# Substitutions in a minibinder against a DinB family protein

The target is a DinB family protein from Flavobacteriaceae.

Target sequence: MFKSSLETLEQFKKVLSELPKDCYSQSCKILSNASIGQHTRHIIELYLCLIKGYDIADVSYDRRERNLKIEEDLVLALERLTFIQKHLEKPNKAIKVNYELDGEENRLDSNYFREVMYNLEHTIHHQALIKVGIKHFSNQDIPESFGVAPSTIQYRKACAQ

Starting binder sequence: NRRKERLMEALAEGYREYGPDPEIREFLVSAYEYLAETPDVSENLLDAILEALEHHADWYERRYQ

Predicted structure:
């Protein structure tokens, strides 16, 4: 259940740790002046919101705690990713998810495993943008799987045969 | 360059099709404006932009059919 999520986070830490100096927090015009760090903070905050909401079985991603230091401090971001990896594996259980859609608050029935999969998809989505940012700043080698959905990787392997 | 021009056309078409999603819209506009303002763009960056466009198109279609 958690293998893909843990491997995705491990790959993410390796890619981030290889960034050129000061690249993590630098504004990137092609990303609407967002930084790689801002996308990383969004990933980390959603995972932390899920982990913190687990015990009470109630998650509101829209009302998640924000810590702007995460987008400025790569060492902190790497530590937070390690924390997520350490605390991600938990038994499945029912979880209510609250979020605002079209000005209306919605309270949806979900479960922990589904929310872990949502966070994996959300992570890959931001990683696709992070890859653009990295290629903007550097010629750093990035694994072909970085920012690519597992189903897309399977399709590419099938077409290459 | 010719590849850059085709990518810019794809981004503009993507804006018309996927622009209702605000996160996809922000990417499409920013990438288009960047390419328009930057005469020499590396092939590696063009590759990454195309991959991101394809990812966002696939993501949108799965959500909205």

All structures and outcomes here are computed predictions, untested by experiment.

## 1. F27E and E37Q

Problem: In binder helix 2, Phe27 rests on target Leu129 and Glu37 forms a salt bridge with target Lys29. Does the F27E/E37Q variant bind more tightly or more loosely than the start?

Solution: More loosely, the model predicts, so the start remains the working design. No reliable pose emerges, and this variant alone cannot separate the two substitutions.

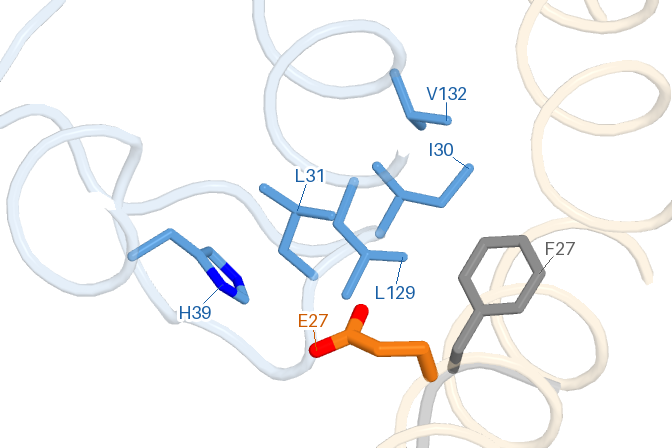
F27E is shown near target Ile30, Leu129 and Val132, with the old side chain gray, the new one orange and target residues blue. These views use one predicted model apiece and draw its polar contacts as dashes; only those that persist from model to model count as bonds in the text.

## 2. E37H

Problem: Is binding preserved when E37H alone replaces the binder's salt-bridge partner for target Lys29?

Solution: Essentially, yes, in the prediction, and Glu37 stays. The histidine's placement is uncertain, but the result suggests that this salt bridge contributes little.

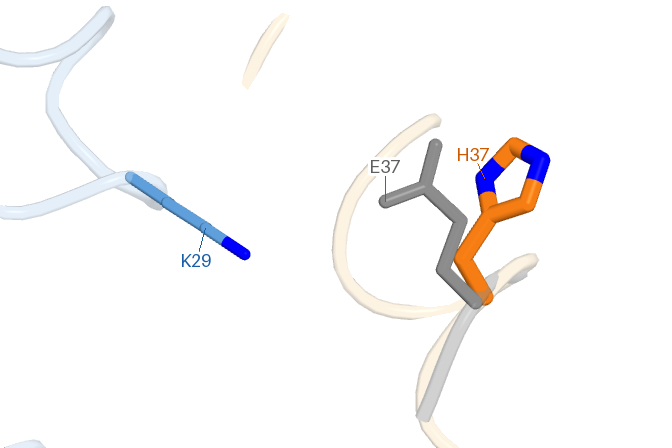
E37H is shown with target Lys29.

## 3. F27I

Problem: F27I replaces the binder ring lying against target Leu129 with a branched side chain. Is it worth keeping?

Solution: No, predicted binding declines. The pose is unresolved, but with both isoleucine and the earlier glutamate variant faring worse, the site may need phenylalanine's broad nonpolar ring.

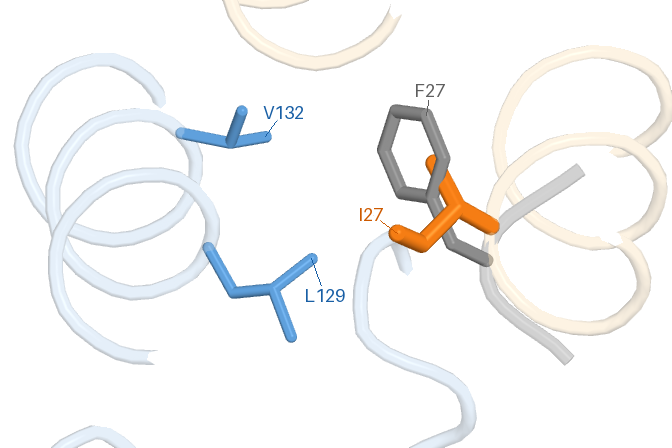
F27I appears with target Leu129 and Val132.

## 4. E51R

Problem: Glu51, in binder helix 3, forms a salt bridge with target Lys131. What does E51R do to binding?

Solution: It weakens modelled binding, so Glu51 stays. There is no dependable structure, but reversing the charge probably turns attraction to the lysine into repulsion.

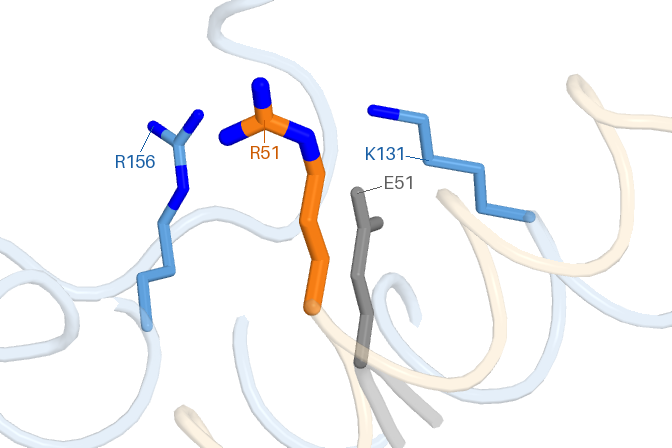
E51R is drawn with target Lys131 and Arg156.

## 5. N44E

Problem: Asn44, in binder helix 3, only grazes target Lys135. Does N44E tighten or loosen binding?

Solution: Neither; it is predicted to bind about as well and is set aside. The glutamate packs against Lys135, but binder Ser30 loses its hydrogen bond to the target Ser32 backbone, and binder Leu45 leaves target Ile30. These changes may cancel.

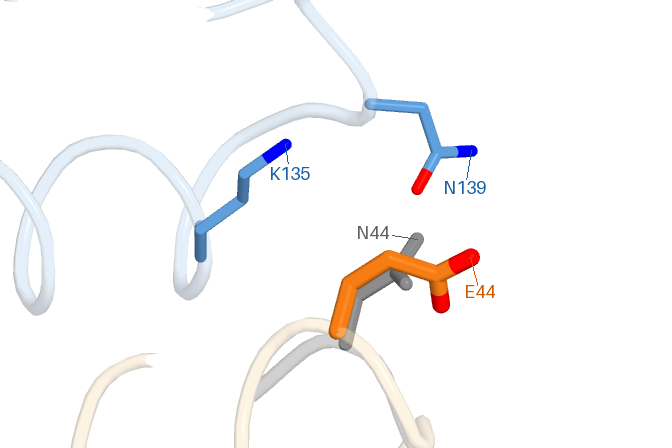
N44E is shown with target Lys135 and Asn139.

## 6. Y34L

Problem: Tyr34, in binder helix 2, lies against target Ile30 and His136 and hydrogen-bonds to the histidine. Is binding preserved with Y34L?

Solution: No, computed binding is reduced, and Tyr34 stays. The model cannot place this variant confidently; leucine presumably lacks the reach of the ring and its hydroxyl.

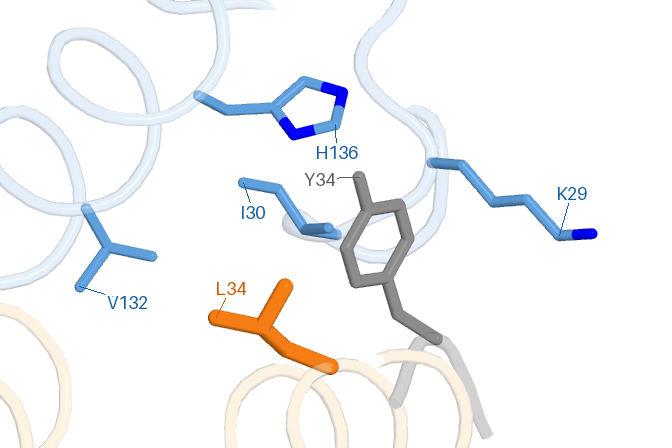
Y34L appears with target Lys29, Ile30, Val132 and His136.

## 7. H56F

Problem: His56, in binder helix 3, contacts target His125 and Leu129. Is H56F worth adopting?

Solution: Yes, predicted binding improves, and it joins the working design. Phenylalanine touches the same residues, so the gain likely comes from a less polar ring, which is cheaper to bury beside leucine.

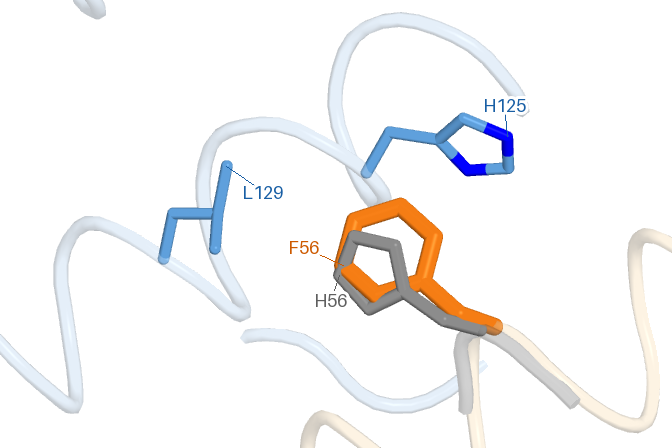
H56F is drawn with target His125 and Leu129.

## 8. I49T

Problem: Ile49, in binder helix 3, leans on target Ile30. What does I49T do to binding?

Solution: It strengthens modelled binding and is carried forward. Threonine only brushes target Ile30 and Val132. Elsewhere, binder Tyr34 gains packing with target Lys29, binder Trp59 with target Glu121, and binder Asn44 hydrogen-bonds to target Asn139. A smaller side chain may let the helices settle better.

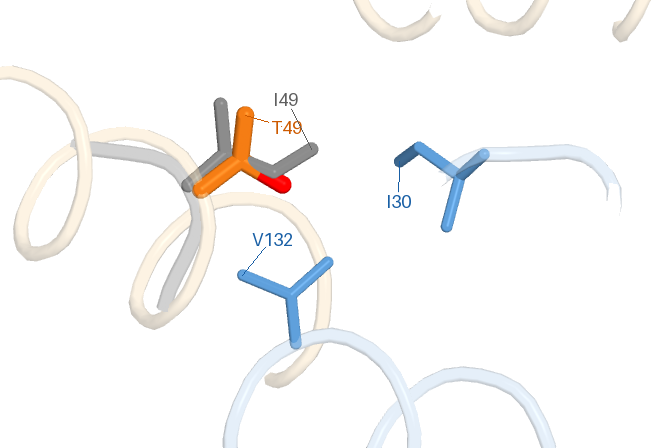
I49T is shown with target Ile30 and Val132.

## 9. Y34S

Problem: Binder Tyr34 now touches target Lys29, Ile30 and His136, hydrogen-bonding to the last. Does the Y34S variant bind more tightly or more loosely?

Solution: Far more loosely, by prediction, so it is dropped. Serine still meets Lys29 and Ile30 but loses His136. Together with Y34L, this suggests that spanning the distance to the histidine matters.

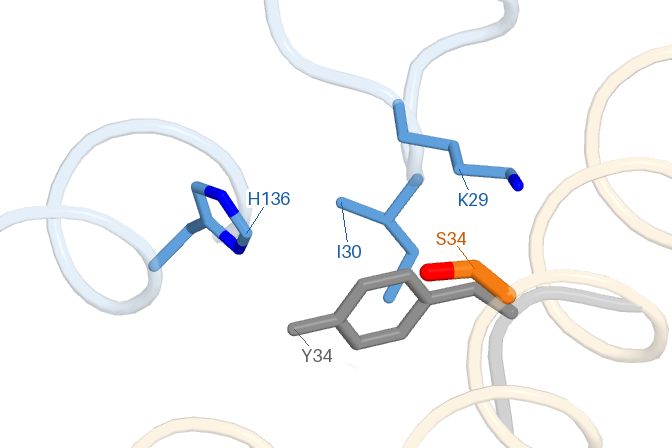
Y34S appears with target Lys29, Ile30 and His136.

## 10. S30Q

Problem: Ser30, in binder helix 2, touches and hydrogen-bonds to Ser32 in a target loop. Is binding preserved with S30Q?

Solution: No, predicted binding falls sharply, and Ser30 stays. No trustworthy pose results, but glutamine is probably too long for so close an approach to the loop.

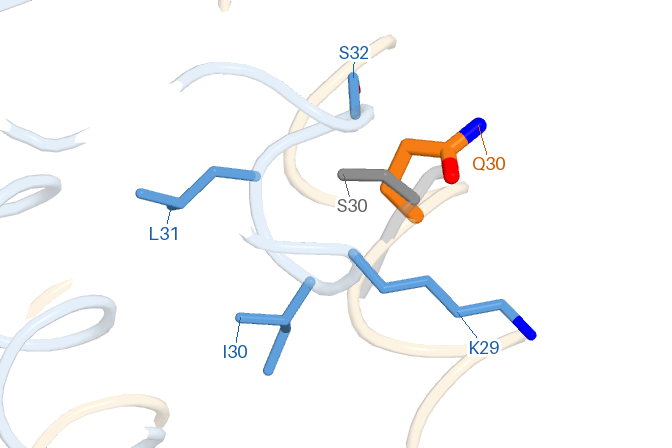
S30Q is drawn with target Lys29, Ile30, Leu31 and Ser32.

## 11. L45Q

Problem: Leu45, in binder helix 3, nestles among target Ile30, Val132, Lys135 and His136. Is L45Q worth keeping?

Solution: No, computed binding declines. Glutamine packs against Ile30 and His136, and hydrogen-bonds to the Val132 and His136 backbones and the His136 side chain. Binder Trp59 also gains a hydrogen bond to target His125. These bonds apparently fail to repay the lost packing and the burial of a polar group.

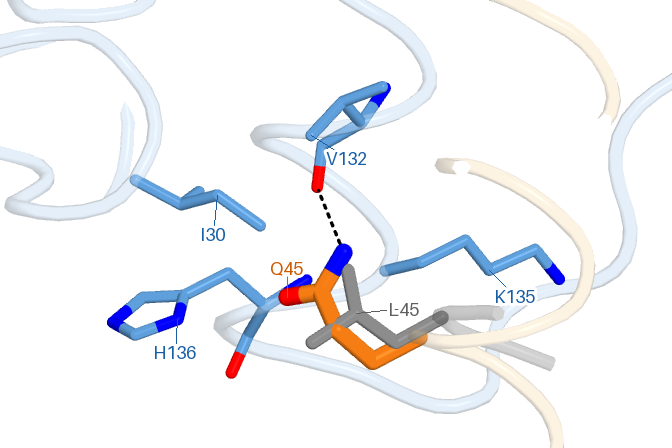
L45Q is shown with target Ile30, Val132, Lys135 and His136.

## 12. L45F

Problem: L45F puts an aromatic ring where binder Leu45 meets those same target residues. What does it do to binding?

Solution: It greatly weakens predicted binding, so Leu45 stays. The pose is uncertain, but the pocket seems to demand leucine's size and shape as well as its hydrophobicity.

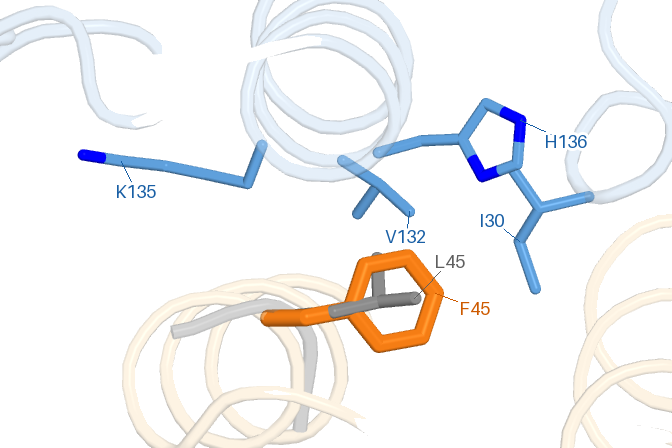
L45F appears with target Ile30, Val132, Lys135 and His136.

## 13. S30M and A52V

Problem: Binder Ser30 hydrogen-bonds to target Ser32, while Ala52 in binder helix 3 skims target Ala128 and Val132. Does the S30M/A52V variant bind more tightly or more loosely?

Solution: Much more loosely in the model, and neither is kept. With no reliable structure, crowding at either site is plausible. S30Q casts suspicion on the methionine, but its effect is not isolated.

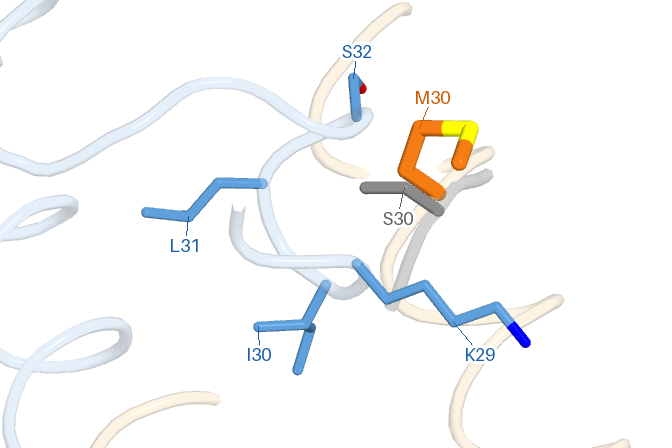
S30M is drawn with target Lys29, Ile30, Leu31 and Ser32.

## 14. L45W and T49F

Problem: Binder Leu45 sits among target Ile30, Val132, Lys135 and His136, and binder Thr49 lightly contacts the first two. Is binding preserved with L45W and T49F together?

Solution: No, it is predicted to drop steeply, and both are discarded. The model finds no convincing arrangement. Two large rings probably overfill this space, though their separate effects are unknown.

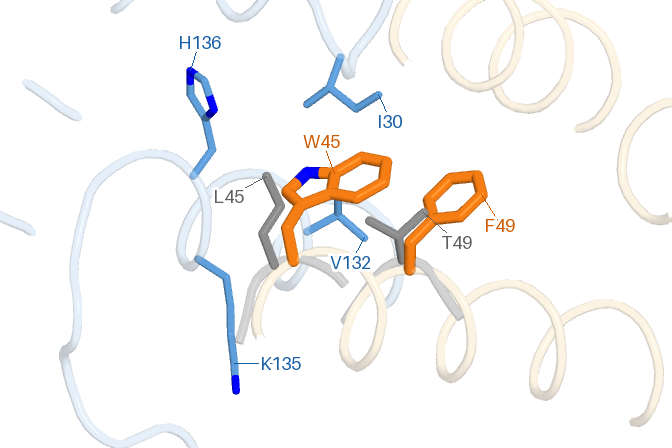
L45W and T49F are shown with target Ile30, Val132, Lys135 and His136.

## 15. A31L

Problem: Ala31, in binder helix 2, sits against target Ile30. Is A31L worth adopting?

Solution: No, modelled binding declines severely. The new contacts cannot be read with confidence, but there may be room here for little more than a methyl group.

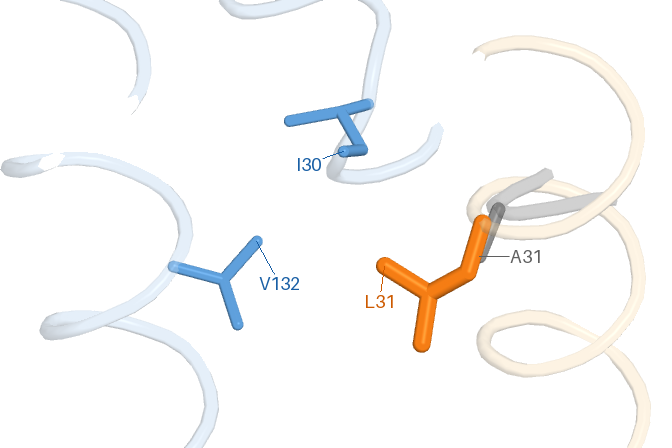
A31L appears with target Ile30 and Val132.

## 16. A52Q

Problem: Binder Ala52 makes only glancing contact with target Ala128 and Val132. What does A52Q do to binding?

Solution: It weakens predicted binding, so Ala52 stays. Glutamine packs against target Ala128, Leu129 and Val132. However, binder Ala48 loses target Lys131, binder His55 loses target Ile124, and binder Trp59 loses its hydrogen bond to target Glu121. The longer side chain may prop helix 3 away.

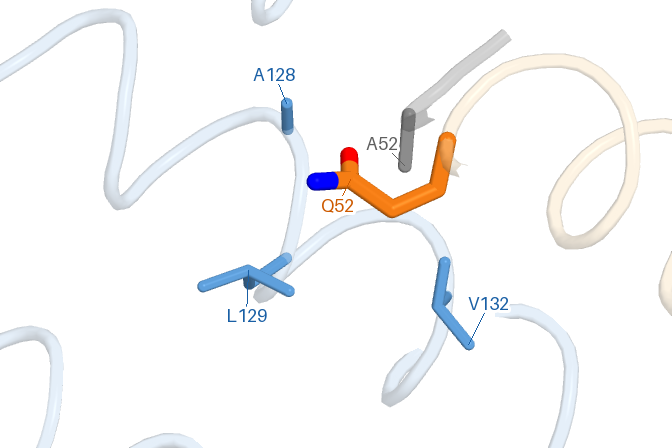
A52Q is drawn with target Ala128, Leu129 and Val132.

## 17. N44G

Problem: Binder Asn44 now hydrogen-bonds to target Asn139. Does the N44G variant bind more tightly or more loosely?

Solution: Far more tightly, the model predicts, and it becomes the working design. Glycine gives up that bond and scarcely reaches target Lys135, while binder Trp59 loses packing with target Glu121. The contacts do not explain the gain; altered backbone freedom is one possibility.

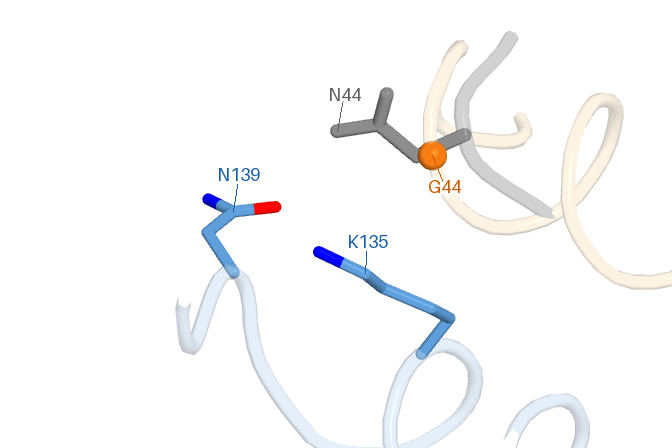
N44G is shown with target Lys135 and Asn139.

## 18. E17R and E23M

Problem: Neither Glu17 in binder helix 1 nor Glu23 in helix 2 contacts the target steadily. Is binding preserved with E17R and E23M?

Solution: Preserved and improved, by prediction, so both are carried forward. Binder Met23 packs against target His125 and His126, binder Trp59 regains its packing with target Glu121, and binder Arg17 has no steady partner. The methionine looks the likelier contributor, but no variant isolates it.

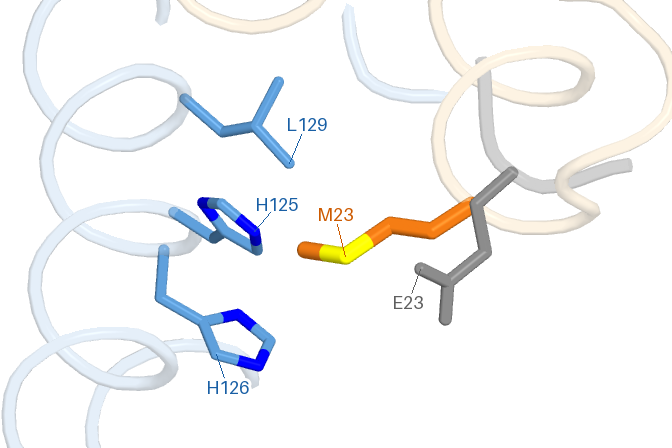
E23M appears with target His125, His126 and Leu129.

## 19. R6A

Problem: Arg6, in binder helix 1, has no lasting target contact. Is R6A worth keeping?

Solution: Not especially; computed binding barely changes, and Arg6 stays. Alanine makes no steady contact either, consistent with a position outside the interface.

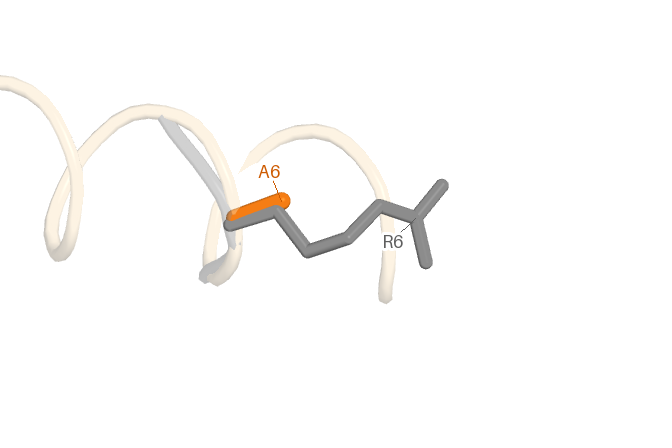
R6A is shown with no target residue close enough to draw.

## What this target wants

The best design carries E17R, E23M, N44G, I49T and H56F. It is predicted to bind far better than the start, with a confidently modelled interface.

Final binder sequence: NRRKERLMEALAEGYRRYGPDPMIREFLVSAYEYLAETPDVSEGLLDATLEALEHFADWYERRYQ

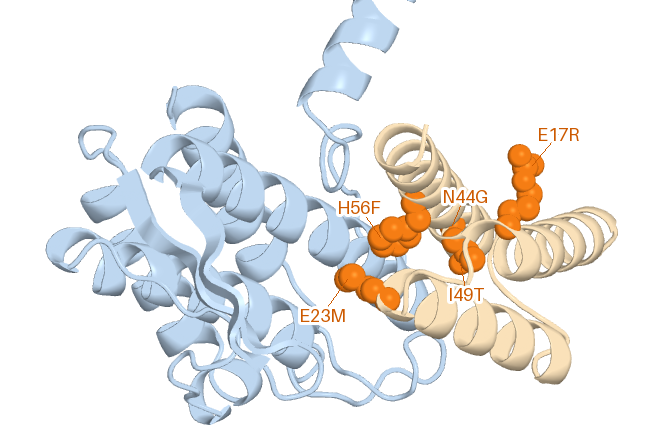
The final complex shows the target in pale blue, the binder in pale orange and the changed side chains as orange spheres.

The predictions favor closely fitted nonpolar packing from binder helices 2 and 3. Binder Phe27 and Phe56 put aromatic rings on target Leu129, binder Tyr34 spans target Lys29, Ile30 and His136, and binder Leu45 fits among target Ile30, Val132, Lys135 and His136. Binder Met23 and Trp59 extend the interface around target His125, though neither is tested alone.

Among polar contacts, they favor binder Ser30 against target Ser32 and binder Glu51 opposite target Lys131, while the salt bridge from binder Glu37 seems dispensable. They also favor small binder residues: Ala31, Gly44, Thr49 and Ala52.

The changes to avoid, by these predictions, are added bulk at binder positions 30, 31, 45 and 52, loss of the rings at 27 and 34, a polar side chain at 45 and a positive charge at 51.